A surface crowded with carboxylates is awkward to bind: its charged groups are well solvated, and a partner has to make up for the water it displaces. The site here, a stretch of strands and loops on oxaloacetate decarboxylase from Vibrio cholerae, was such a surface, and the binder was a nanobody. All structures and binding effects below are computed estimates that only experiments could confirm.

Target sequence: MKVDGVVYDVEVGSQGQLTSVVPAGQKAAPKLAVATPTQGAEAVAAPLAGTIFKIQVEQGDEVAEGDVLIVLEAMKMETEIRAARSGVIQELHVKEGDSVRVGASLLSLA

Starting nanobody: QVQLVESGGGLVQAGGSLRLSCTASGRTSDIRQMAWFRQAPGKERDRVSAIDFILDDIWYHDSVKGRFTISRDNAKNTVYLQMNSLKPEDTAVYYCAARLLRSDGYSGARFYWGQGTQVTVSS

Structure prediction before any mutation:
């Protein structure tokens, strides 16, 4: 069952309050009642709307400032999304072919 | 495994030039990116320049743009860092780094590191 309001799916550990990080274009995911900050993690957001053309990294990859992480296609142009600092890829929030809006979280970096 | 050996470091006066070399051995056909990092005493290791062989992308940190040039040998086993107009602030241990392709075409998970070469710029 997939219900993204505060409708709990089966009560097998569903949780209520959110401080949620939600990628643009997704419904709010249910989150724990307690915020669980990831120390040092930083979301990398889409600077413009478009389609994910190519993803150059995966979870666990070590990256450095300037590395191309994702290539976004918008208006027939490719935009390289680069790392602003060194770190390790924590989560990917998108797949190649996804449409994203301005500000959508593409991945997190710690 | 990939092994990286840097050379070309040394002592040079401010305003001078050095050319660093990094030669890779081992699984060199799998190298996707080679890069130069540097670390001054008491500072973090920062990326200075990189060349991505798949994207044909060259990157420079702002502090070295216009002064440093990264290049490679046609054989793809050696990269160079030509460092011109050197300043005392460029004094650091310079490390070569490489990232390998995964079998599925994505970047490798980690950098492989050389042991570093000291560059000292005297005033």
């Amino acid at each position: 069952m997939k219900v993204d309001g505060v409708v709990y799916d089966v009560e097998v550990g569903s949780q209520g309050q959110l401080t949620s990080v939600v990628p643009a274009g997704q419904k709010a995911a249910p989150k724990l009642a307690v915020a669980t900050p990831t120390q040092g993690a930083e979301a990398v957001a889409a600077p413009l709307a478009g389609t994910i053309f190519k993803i150059q990294v995966e979870q666990g990859d070590e990256v450095a400032e300037g590395d191309v992480l994702i290539v976004l296609e918008a208006m027939k142009m490719e935009t390289e999304i680069r790392a602003a600092r060194s770190g390790v890829i924590q989560e990917l929030h998108v797949k190649e072919g996804d449409s994203v809006r301005v500000g959508a979280s593409l991945l997190s970096l710690a | 495994q990939v092994q990286l050996v840097e050379s070309g470091g040394g002592l040079v006066q401010a305003g001078g030039s050095l050319r660093l070399s990094c030669t890779a051995s081992g699984r060199t056909s799998d190298i996707r990116q080679m890069a130069w990092f540097r670390q001054a005493p008491g500072k973090e290791r920062d990326r200075v320049s990189a060349i991505d062989f798949i994207l044909d992308d060259i990157w420079y940190h702002d502090s070295v743009k216009g002064r440093f040039t990264i290049s490679r040998d046609n054989a793809k086993n050696t990269v160079y860092l030509q460092m011109n107009s050197l300043k005392p602030e460029d004094t650091a241990v310079y490390y070569c780094a490489a990232r390998l392709l995964r079998s599925d075409g994505y970047s490798g998970a980690r950098f492989y590191w050389g042991q570093g070469t000291q560059v000292t710029v005297s005033s």

Numbering runs sequentially along each chain and follows no antibody scheme. Each mutation was made in the nanobody and compared with the reference, the best design up to that point.

## Trial 1: I54V

I54, in CDR2, had no steady contact with the target. Carrying I54V, the binder was predicted to bind more readily, and it became the reference. Valine, one carbon smaller, made no steady contact either, so the interface did not explain the gain.

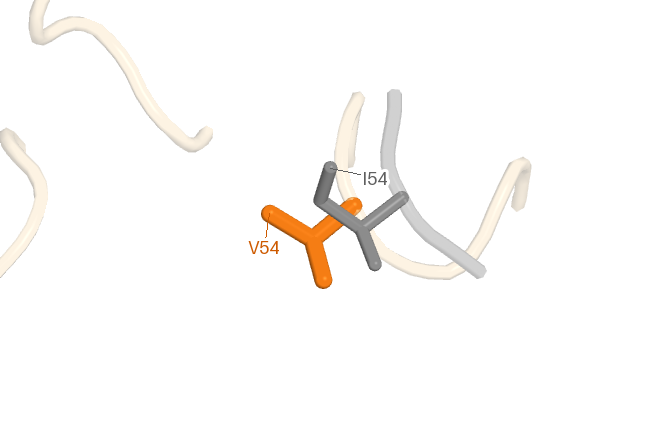
I54V with no target residue close enough to draw; close-ups show the old side chain in gray, the new in orange and target residues in blue. Each close-up shows one of several predicted models, with close polar atoms joined by dashes; the text goes by what most predictions agree on, which may be fewer bonds.

## Trial 2: A109Y

A109, in CDR3, hydrogen-bonded through its backbone to the target's D61 and to the backbone of E62. With A109Y, the binder was expected to bind less tightly, and alanine stayed. Tyrosine kept the D61 bond and packed against that residue, but lost the E62 bond. The ring probably held the two main chains apart.

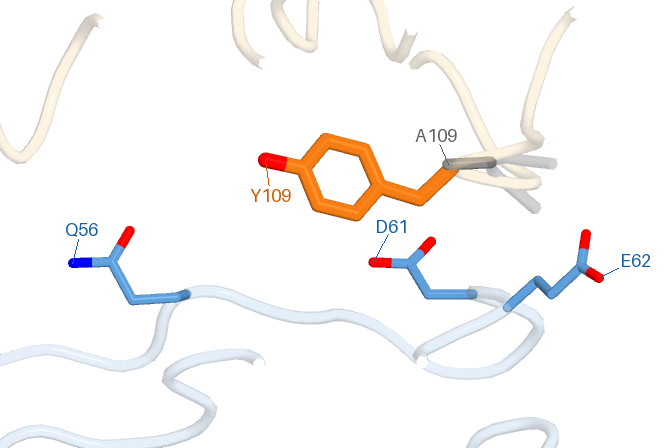
A109Y beside target Q56, D61 and E62.

## Trial 3: D57N

D57, in CDR2, formed a salt bridge with the target's R82 while lying near the like-charged E80. D57N likely made the nanobody a far looser binder and was dropped. The variant could not be placed on the target with confidence. Asparagine keeps the shape but not the charge, so attraction to R82 apparently outweighed repulsion from E80.

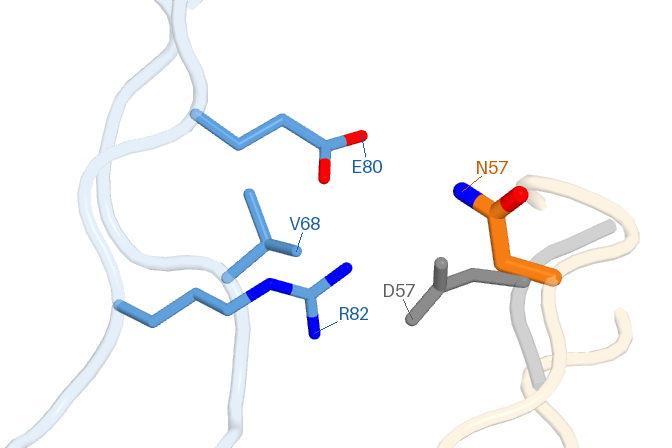
D57N laid onto the reference pose, with target V68, E80 and R82.

## Trial 4: R102Y

R102, in CDR3, lay against the target's E58 and D61 and formed salt bridges with them. The predicted verdict on R102Y was a severely impaired binder, and arginine stayed. No reliable pose emerged, probably because a neutral ring cannot balance neighboring carboxylates as a guanidinium group can.

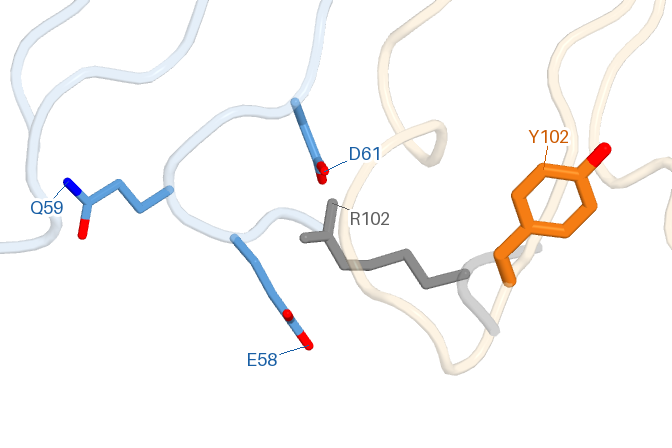
R102Y laid onto the reference pose, with target E58, Q59 and D61.

## Trial 5: Y106D

Y106, in CDR3, made no lasting contact with the target. Y106D made predicted binding stronger and joined I54V in the reference. The aspartate also stayed clear of the target, but the pose shifted and the binder's R110 came to rest against the target's E62. The benefit may therefore have been indirect, through the way the loop sat.

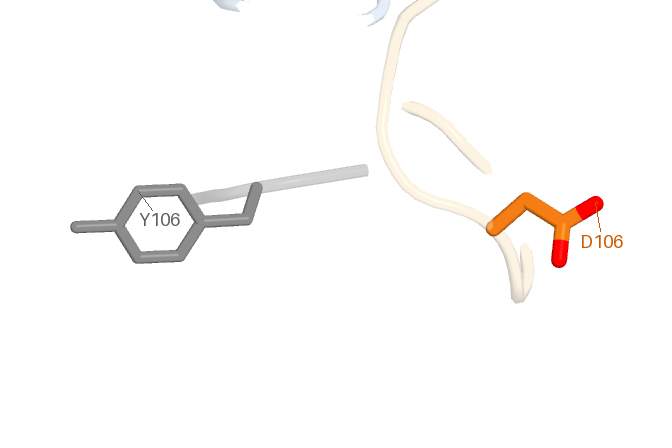
Y106D with the old binder laid onto the new pose and no target residue near enough to draw.

## Trial 6: R99N

R99, in CDR3, formed a salt bridge with the target's D67 and a hydrogen bond to the backbone of E62. Given R99N, the binder was predicted to bind far less readily, and the mutation was discarded. Its placement was uncertain. Asparagine, short and neutral, presumably lacked the reach and charge to link those sites.

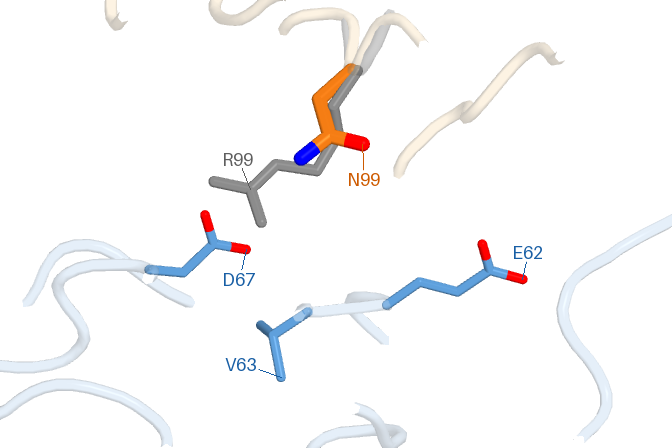
R99N laid onto the reference pose, with target E62, V63 and D67.

## Trial 7: G108L

G108, in CDR3, only grazed the target's G60 and D61. With G108L, the binder was expected to bind much less tightly, so glycine was kept. Leucine merely brushed Q59 and D61, and the pose moved. The binder's R110 came off E62, while its F111 lost a backbone hydrogen bond to E62 and its packing on V63. The loop may have needed glycine's small size or backbone freedom to seat these neighbors.

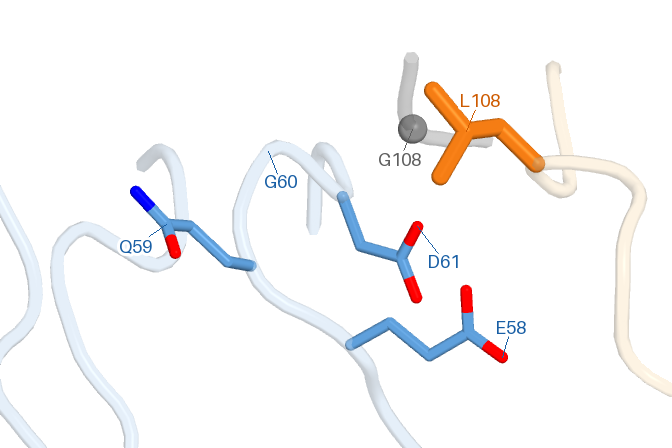
G108L beside target E58, Q59, G60 and D61.

## Trial 8: F111I

F111, in CDR3, rested on the target's E62, V63 and A64, with its backbone hydrogen-bonded to E62. F111I likely gave a far looser binder than the reference and was rejected. No dependable pose was found. Isoleucine is also hydrophobic, but its branched shape probably could not cover the patch as a flat ring did.

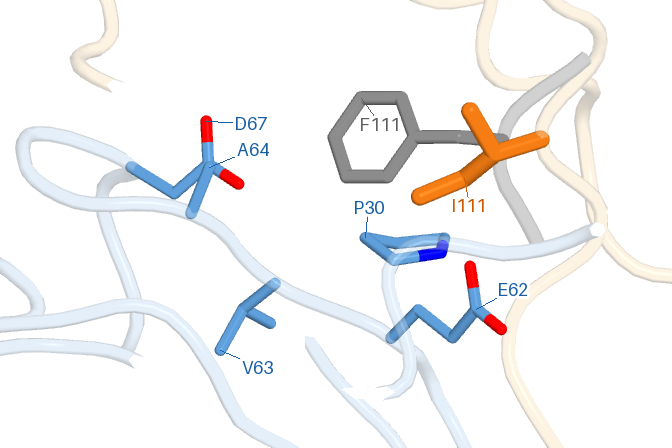
F111I laid onto the reference pose, with target P30, E62, V63, A64 and D67.

## Trial 9: W59F

W59, in CDR2, packed against the target's E65, G66 and R82. The W59F variant was judged an impaired binder in the prediction, and tryptophan stayed. Phenylalanine still covered E65 and G66 but no longer reached R82, and the binder's R110 lost touch with E62. The larger indole seemed to span this surface better.

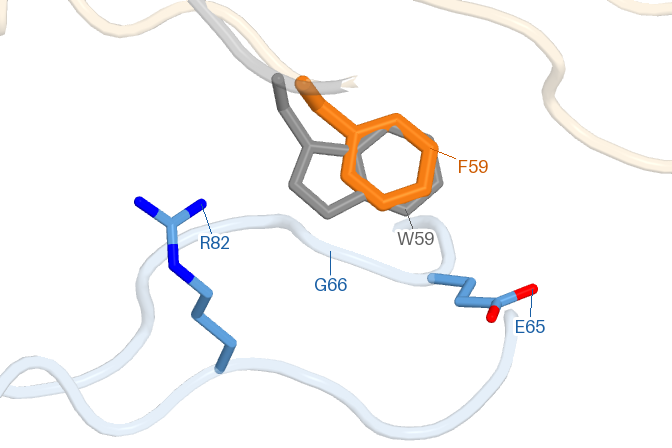
W59F beside target E65, G66 and R82.

## Trial 10: R110L

R110, in CDR3, leaned on the target's E62. R110L made computed binding much weaker and was not kept. The model gave no trustworthy pose. Although arginine had formed no salt bridge, its length and positive charge probably suited this acidic neighborhood better than a plain hydrocarbon.

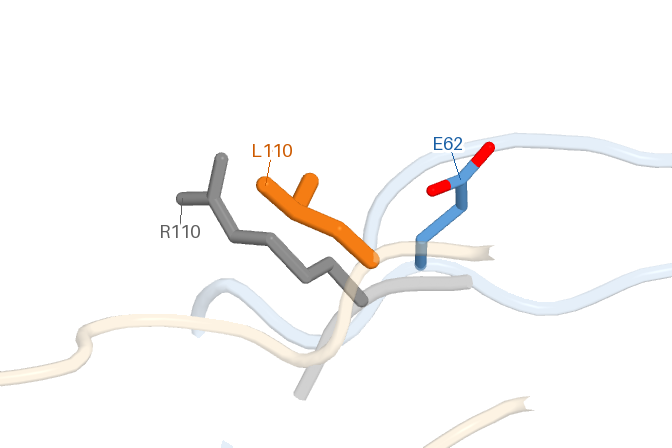
R110L beside target E62.

## Trial 11: F111M

The binder's F111 still lay across the target's E62, V63 and A64. Bearing F111M, the binder was predicted to bind far less readily, leaving the reference unchanged. The variant had no convincing placement. Flexible methionine did not substitute any more than isoleucine had, suggesting that hydrophobicity alone was insufficient.

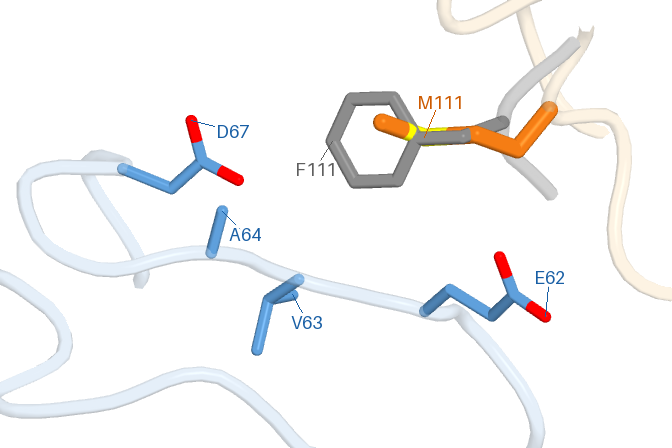
F111M laid onto the reference pose, with target E62, V63, A64 and D67.

## Trial 12: D57G

The binder's D57 paired with the target's R82, close to E80. With D57G, the binder was expected to bind much less tightly, and aspartate was retained. Glycine made no steady contact, and the binder's R110 slipped off E62. As with asparagine, losing the charge that faced R82 was the likely cause.

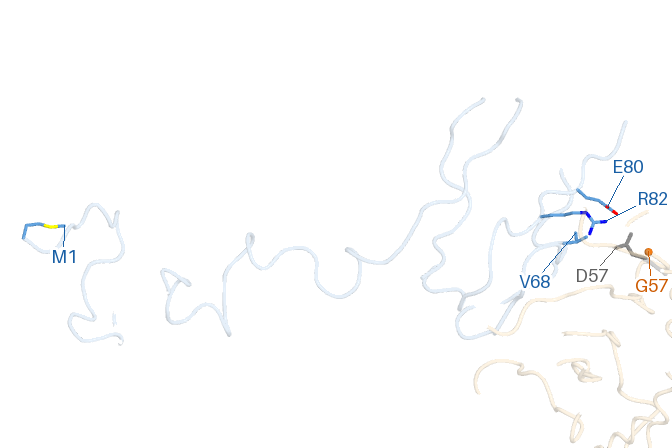
D57G beside target M1, V68, E80 and R82.

## Trial 13: R99K

The binder's R99 linked the target's D67 with the backbone of E62. R99K likely made the nanobody a tighter binder and was carried into the reference. Lysine kept the salt bridge and the hydrogen bond. Alongside R99N, this suggested a need for a long cation, though the contacts did not show why lysine outdid arginine.

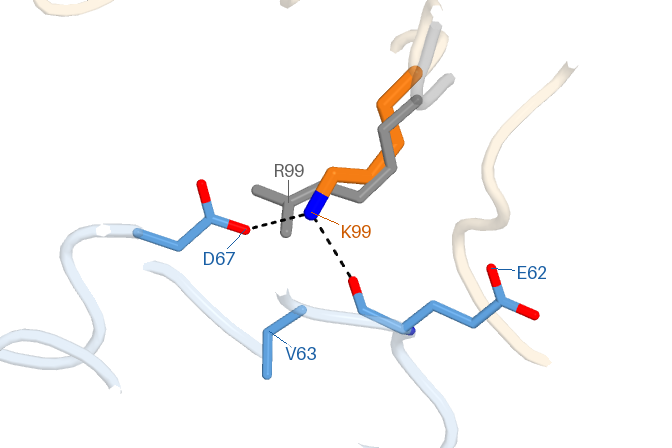
R99K beside target E62, V63 and D67.

## Trial 14: F111N

In the updated reference, the binder's F111 kept its packing on the target's E62, V63 and A64 and its backbone bond to E62. For F111N the computed verdict was a badly impaired binder, and phenylalanine stayed. Again the pose was unresolved. Asparagine, isoleucine and methionine can all offer the same backbone bond, so the missing ring was the likelier problem.

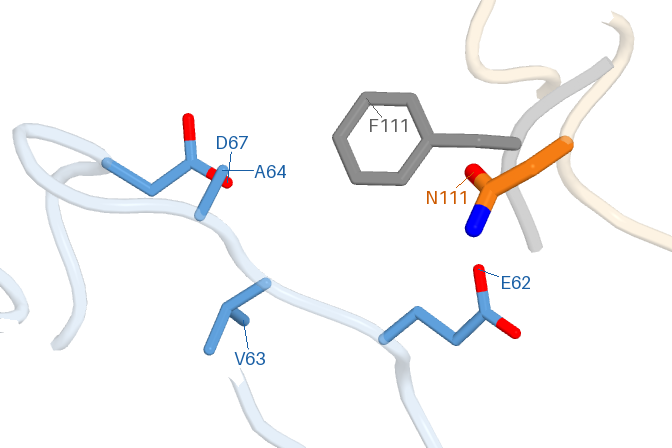
F111N laid onto the reference pose, with target E62, V63, A64 and D67.

## Trial 15: R110E

The binder's R110 sat against the target's E62. R110E made predicted binding far weaker and was set aside. No credible pose was obtained. Glutamate would bring like charges together, but since neutral leucine also fared badly, the loss of arginine itself probably mattered too.

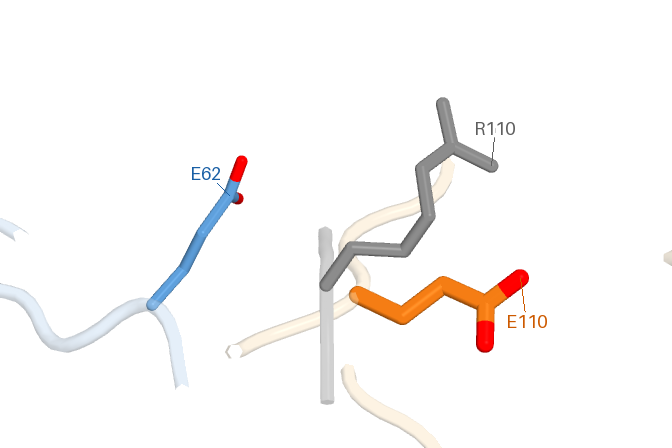
R110E laid onto the reference pose, with target E62.

## Trial 16: L55V

L55, in CDR2, packed against the target's Q56 and V68. Carrying L55V, the binder was predicted to bind less readily, and leucine stayed. Valine kept Q56 but fell short of V68. The binder's R32 gained a hydrogen bond to the backbone of Q56, which apparently did not repay the lost hydrophobic contact.

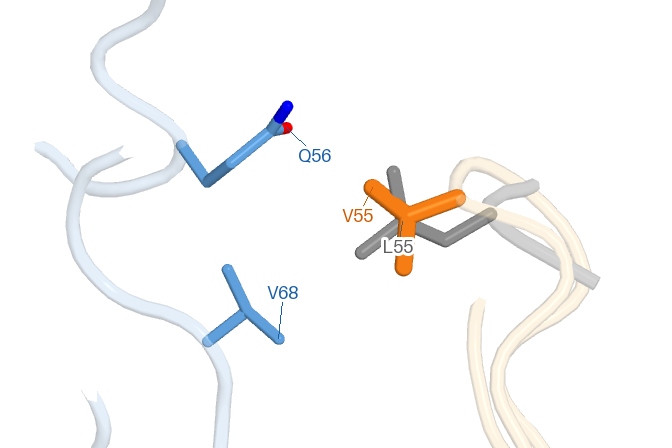
L55V beside target Q56 and V68.

## The best design and what the target wants

The best design was I54V/R99K/Y106D, predicted to bind far better than the starting nanobody and with a confidently modelled interface.

Final sequence: QVQLVESGGGLVQAGGSLRLSCTASGRTSDIRQMAWFRQAPGKERDRVSAIDFVLDDIWYHDSVKGRFTISRDNAKNTVYLQMNSLKPEDTAVYYCAAKLLRSDGDSGARFYWGQGTQVTVSS

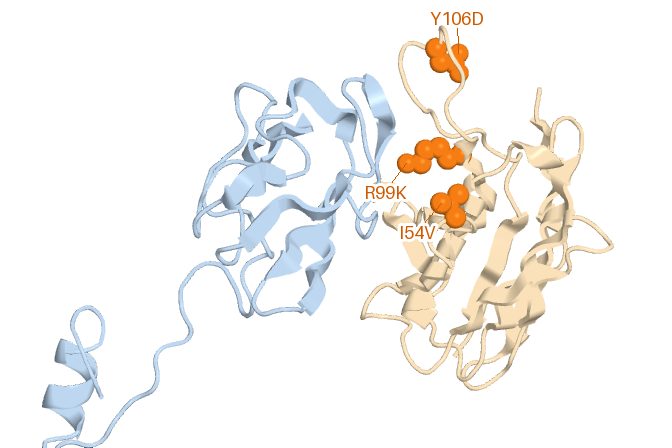
The final complex, with the target in pale blue, the binder in pale orange and side chains that differ from the start as orange spheres.

The predictions favored long cations on the binder facing the target's acids: K99 at D67, R102 at E58 and D61, and R110 at E62. The target's R82 called for the opposite charge, supplied by D57. The binder's R32, Q33, F37 and R47 also contacted the target but were never varied.

For packing, the predictions favored the binder's F111 ring over E62, V63 and A64, the large W59 over E65 and G66, and L55, long enough to reach V68. Small residues were preferred at binder positions 108 and 109, where CDR3 ran alongside the target's main chain. V54 and D106 helped without steady contact, for reasons that remained unclear.

The changes to avoid, by these predictions, were removing or reversing the interface charges, replacing the F111 ring with a nonaromatic side chain, shrinking L55 or W59, and adding bulk at G108 or A109.